Substitutions in a nanobody against an Enterococcus HTH dtxR-type protein

The target was an HTH dtxR-type domain-containing protein from Enterococcus.

Target sequence: MGTFSAEKEEYLKLISHYQNQNGIARTGHLAKKLSITKSSVTEMLQKLSKENFVKYVPYQGVYLTEKGVRYITYLNKKQMLLSCFLENSLKCSEEEMEGILDELEHIQNEVFFDKLEQYLKEV

Starting nanobody, numbered sequentially along the chain: QVQLVESGGGLVQAGASLRLSCAASGSTDTDGLDLMGWYRQAPGKQRELVAAILTEIGMTNYADSVKGRFTISRDRAKNMVYLQMNSLKPEDTAVYYCNFNSIRGPDIETSWGQGTQVTVSS

All structures and binding changes here were predicted by a computational model, and none was measured.

Trial 1 made the substitution I57F in the binder's CDR2, where the isoleucine had rested against target L120 and K121. Predicted affinity decreased sharply, and the starting design remained the incumbent, the best design so far. The variant could not be placed reliably on the target, so there were no new contacts to read. A rigid ring may have been too bulky for this site.

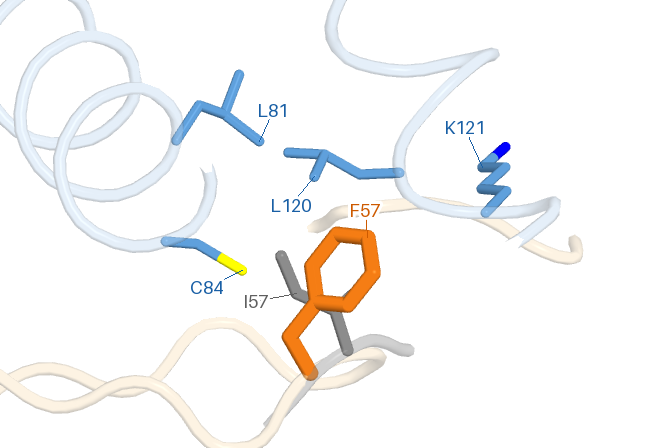
I57F near target L81, C84, L120 and K121, with the old side chain in gray, the new one in orange and target residues in blue. Only one of the repeated predictions is pictured each time, with dashes for its possible hydrogen bonds; only those that persist from model to model count as bonds in the text.

Trial 2 paired L35T in CDR1 with L54I in CDR2. Both leucines had touched target M80, and binder L54 also reached target K77 and L81. The pair was predicted to destabilize the complex severely and was dropped. No dependable binding geometry emerged. Threonine could have left M80 less covered, or the beta branch of isoleucine could have fitted poorly, but the two effects were not separated.

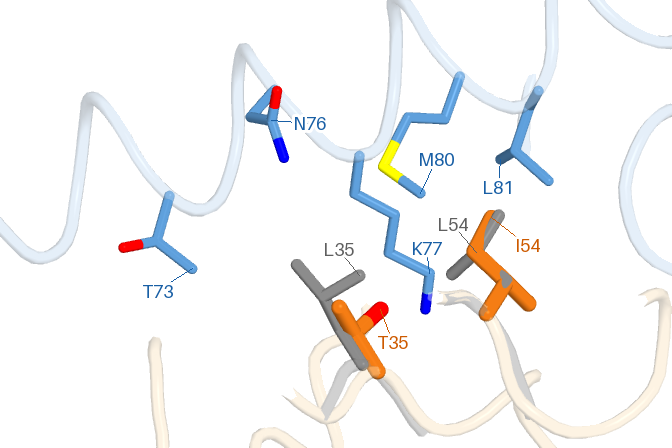
L54I and L35T with target T73, N76, K77, M80 and L81.

Trial 3 tested L54F alone, replacing the leucine that lay against target K77, M80 and L81. The result was a large decrease in predicted affinity, so leucine stayed. The binder's placement was uncertain. Since phenylalanine is also hydrophobic, the likelier problem was its size and flat shape against the target helix.

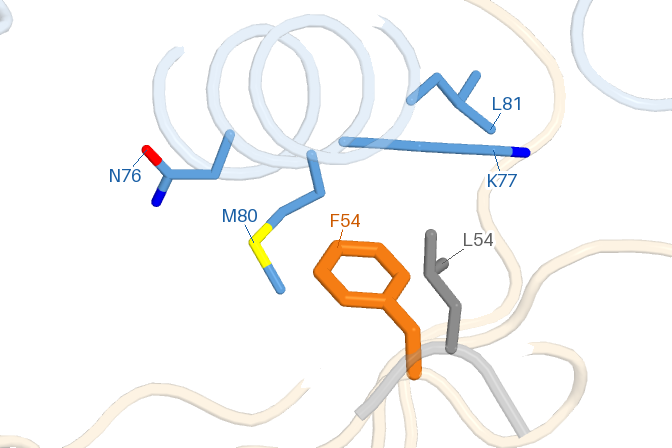
L54F beside target N76, K77, M80 and L81.

In trial 4, I57M put a flexible side chain where isoleucine had met target L120 and K121. Predicted affinity decreased, and the incumbent held. Methionine kept both contacts and added target L81, while in CDR3 the backbone of binder I103 lost its hydrogen bond to target K77. That loss, or the cost of ordering a floppier side chain, may have outweighed the extra packing.

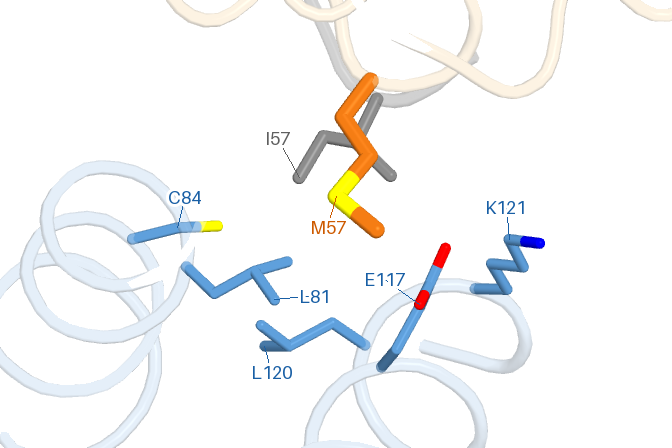
I57M among target L81, C84, E117, L120 and K121.

Trial 5 combined L54Y with G105Q in CDR3. The leucine had contacted target K77, M80 and L81, whereas the glycine only grazed target Y74 and E110. Together they were predicted to destabilize the complex greatly, and neither was kept. The model settled on no clear arrangement. Tyrosine plausibly shared phenylalanine's difficulty at position 54, although losing glycine could also have strained CDR3.

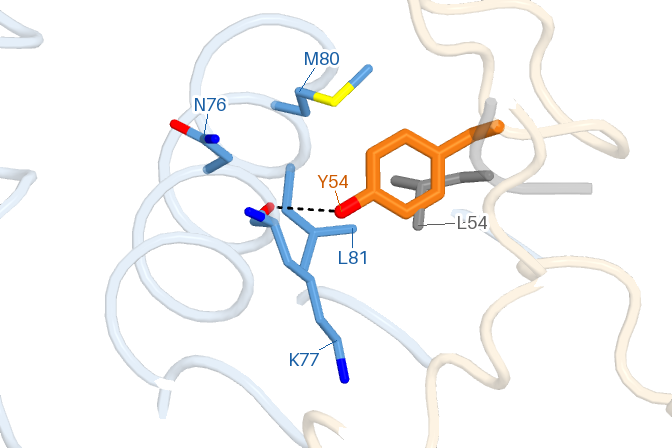
L54Y with target N76, K77, M80 and L81.

Trial 6 introduced L54P, again at the leucine facing target K77, M80 and L81. Predicted affinity fell steeply relative to the incumbent. There was no trustworthy bound structure to inspect. Proline has less reach than leucine, lacks a backbone NH and restricts the backbone, so it may have both removed packing and distorted CDR2.

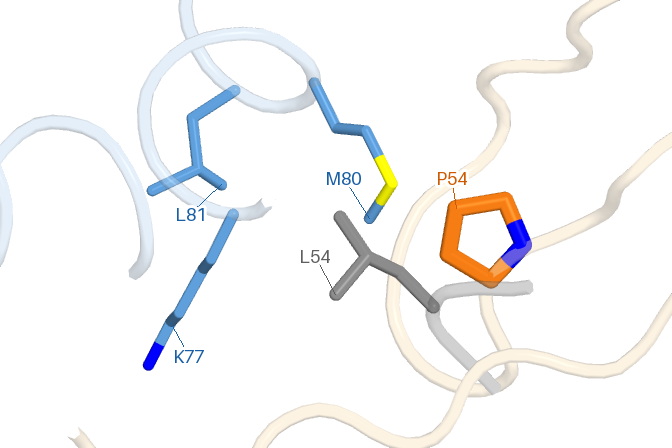
L54P next to target K77, M80 and L81.

Trial 7 brought together I57D and G105Y, changing the isoleucine on target L120 and K121 and the glycine that brushed target Y74 and E110. A large destabilization was predicted, and both were discarded. The variant's contacts could not be assigned reliably. Aspartate might seem a natural partner for K121, but much of a lysine is hydrocarbon, and burying a charge beside L120 would probably be costly. The tyrosine's share was unknown.

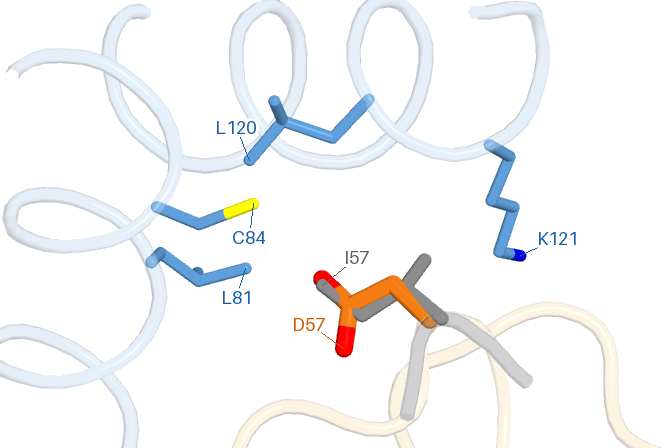
I57D, with the variant laid onto the earlier design's pose, near target L81, C84, L120 and K121.

Trial 8 made I103E in CDR3, where isoleucine had leaned on target K77 and hydrogen-bonded to it through the backbone. Predicted affinity was essentially unchanged, and the incumbent stayed. Glutamate kept the backbone bond but lost the packing and formed no salt bridge. The salt bridge from binder E56 to target K121 also disappeared, as did the contact of binder N101 with target T73. The contacts did not explain why these losses cost so little.

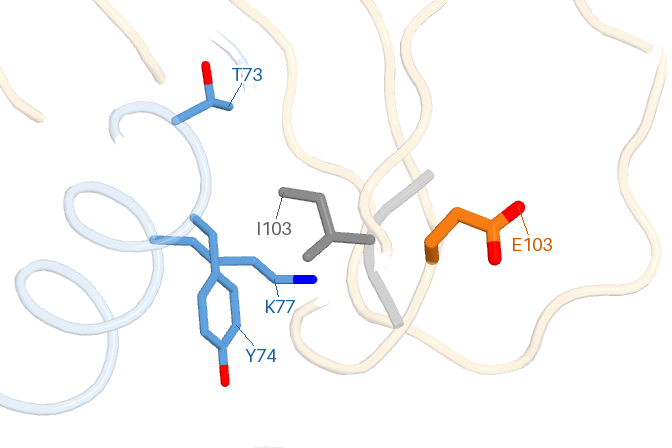
I103E with target T73, Y74 and K77.

Trial 9 changed CDR1 and CDR2 together with D31E, I57Y and M59D. The backbone of binder D31 had hydrogen-bonded to target K121, the isoleucine had touched target L120 and K121, and the methionine had covered target M80, S83 and C84. Predicted affinity decreased greatly, and the set was dropped. No convincing complex was obtained. A ring at 57 and a charge against a largely nonpolar patch were both plausible causes.

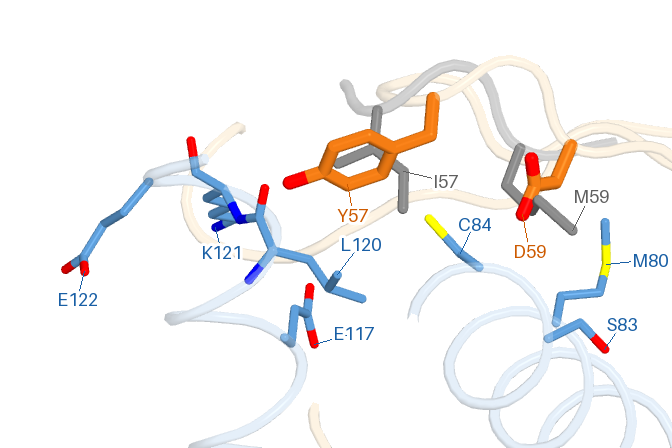
I57Y and M59D with target M80, S83, C84, E117, L120, K121 and E122.

Trial 10 shortened a CDR3 side chain by one carbon with I108V. The isoleucine had sat against target R70, T73 and Y74. This was predicted to stabilize the complex, and the variant became the incumbent. Valine retained R70 and Y74 but gave up T73, and the backbone bond from binder I103 to target K77 was lost. The smaller residue may have seated more comfortably, though the contacts alone did not account for the gain.

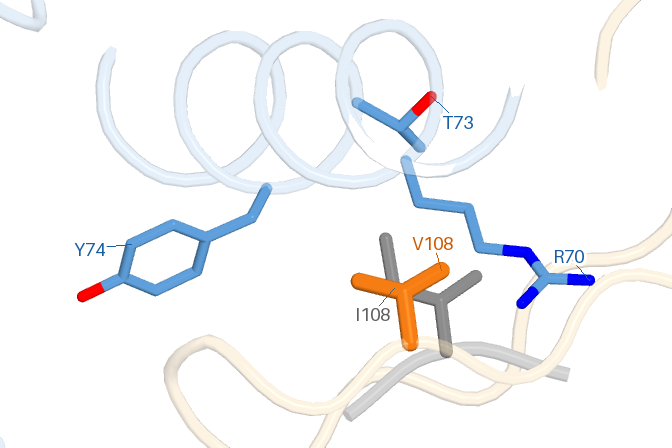
I108V against target R70, T73 and Y74.

Trial 11 added L35M and T110W to the V108 design. The leucine had touched target M80, and the CDR3 threonine had scarcely reached target R70. Predicted affinity dropped markedly, leaving the incumbent in place. Methionine contacted target K77 instead of M80, while tryptophan lay across target V69, R70 and T73. Target T73 gained a hydrogen bond from binder Y39 and packing from binder I103, but lost binder N101. Binder I57 traded target K121 for C84, and binder V108 lost target Y74. Such scattered changes suggested that the whole binder had shifted, perhaps because position 35 no longer held M80.

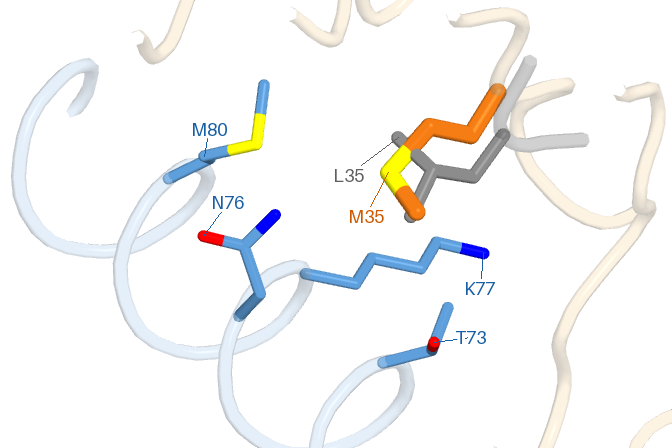
L35M with target T73, N76, K77 and M80.

Trial 12 tested G105H alone, at the glycine that had made only glancing contact with target Y74 and E110. It was predicted to destabilize the complex strongly, so glycine remained. Histidine found no lasting partner. Elsewhere, binder Y39 hydrogen-bonded to target T73, binder R104 formed a salt bridge with target E117, and binder T110 met target R70. However, binder I57 lost target K121 and binder V108 lost target Y74, as in trial 11. Glycine allows backbone angles that other residues disfavor, so replacing it may have reshaped the loop.

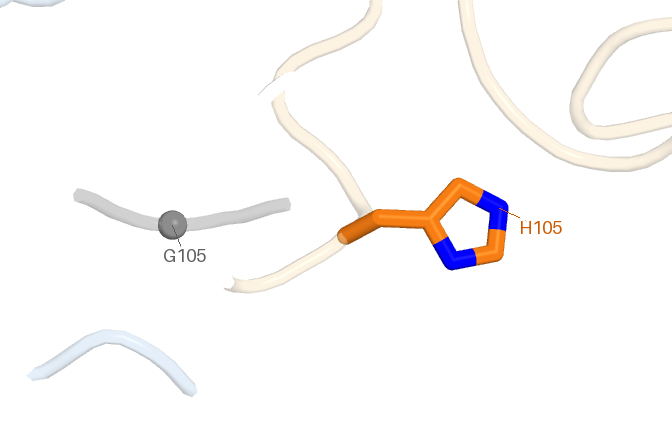
G105H, with the old binder laid onto the new pose and no target residue close enough to be drawn.

Trial 13 combined M59Y and R104K. The methionine had lain over target M80, S83 and C84, while the CDR3 arginine had no consistent contact. Predicted affinity increased, and both substitutions joined V108 in the incumbent. Tyrosine preserved the packing and added a hydrogen bond to target E87, and lysine likewise had no regular partner. The tyrosine was the likelier contributor, with a ring to cover the patch and a hydroxyl for its polar rim, but it was not tested alone.

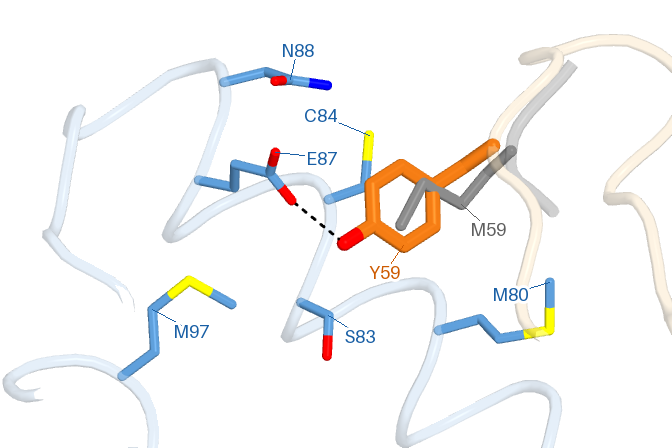
M59Y with target M80, S83, C84, E87, N88 and M97.

Trial 14 made L33F in CDR1 and I103P in CDR3. In the incumbent, the leucine touched target K77 and E117, with a backbone hydrogen bond to E117. The isoleucine touched target Y74 and K77, with a backbone bond to K77. The pair decreased predicted affinity and was not kept. Both backbone bonds survived, but phenylalanine left K77 to lie against target L81, E117 and K121, and proline kept K77 while losing Y74. Thinner packing on Y74 and K77, or a stiffer CDR3, could have been responsible.

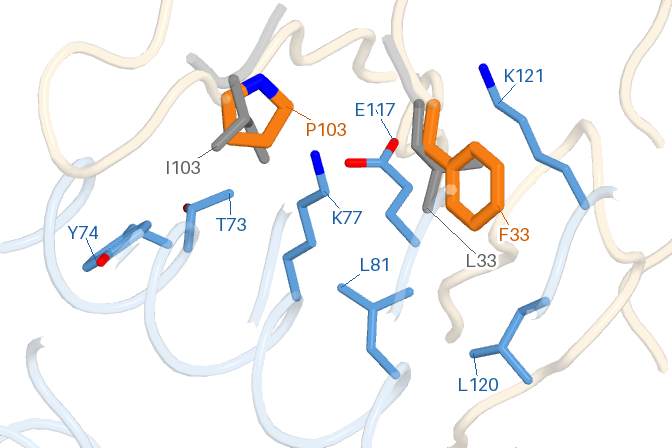
L33F and I103P with target T73, Y74, K77, L81, E117, L120 and K121.

Trial 15 introduced L33I, N101S and T110W. The leucine had contacted target K77 and E117, the CDR3 asparagine had rested on target T73, and the threonine had just skimmed target R70. The combination was predicted to stabilize the complex and became the incumbent. Isoleucine made no persistent contact and serine hardly reached T73, but tryptophan spread over target E66, V69 and R70. Binder D34 gained packing and a salt bridge with target K77, though it also came near the like charge of target E117. The broad indole surface and the new bridge may together have paid for the losses. T110W had also appeared in trial 11, with the opposite outcome, so its companions apparently mattered.

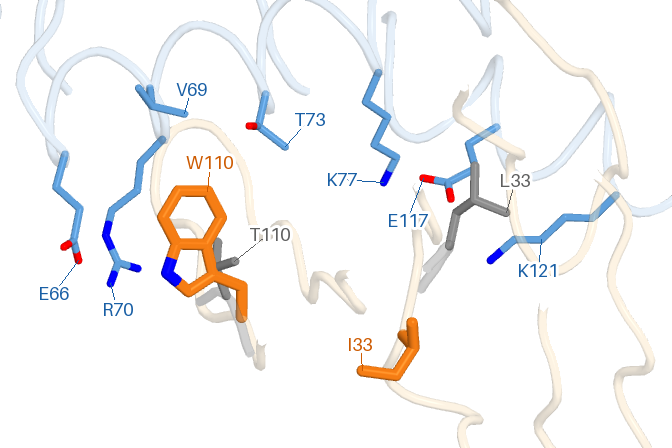
T110W and L33I with target E66, V69, R70, T73, K77, E117 and K121.

The best design overall came from trial 15 and carried L33I, M59Y, N101S, R104K, I108V and T110W. Its predicted affinity was far higher than that of the start, and its interface was modelled with confidence.

Final sequence: QVQLVESGGGLVQAGASLRLSCAASGSTDTDGIDLMGWYRQAPGKQRELVAAILTEIGYTNYADSVKGRFTISRDRAKNMVYLQMNSLKPEDTAVYYCNFSSIKGPDVEWSWGQGTQVTVSS

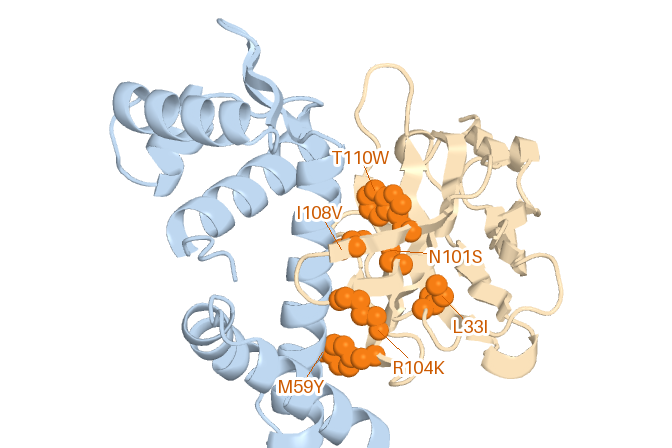
The whole final complex, with the target in pale blue, the binder in pale orange and the side chains that differ from the start as orange spheres.

The predictions favored a binder that covered target M80, L81 and L120 with aliphatic side chains, namely leucine at binder positions 35 and 54 and isoleucine at 57. Beside them, they favored a design with tyrosine at 59, which could both pack and reach target E87. Polar contacts surrounded this core in the best design, with binder D34 and E56 pairing with target K77 and K121, respectively, and binder N61 hydrogen-bonding to target N76. In CDR3, the preferred arrangement had binder I103, P106 and a compact V108 on target Y74, glycine at 105 and, in the company of I33 and S101, tryptophan at 110 over target E66, V69 and R70.

The predictions argued against rings or proline at binder position 54, against aromatic, acidic or more flexible residues at 57, and against large side chains at 105. Variants that replaced binder L35 or put aspartate at 59 also fared poorly, although these changes, like several of the others, were seen only in combinations. Added contacts were not enough to raise predicted affinity when the binder's hold on target Y74 and K121 loosened.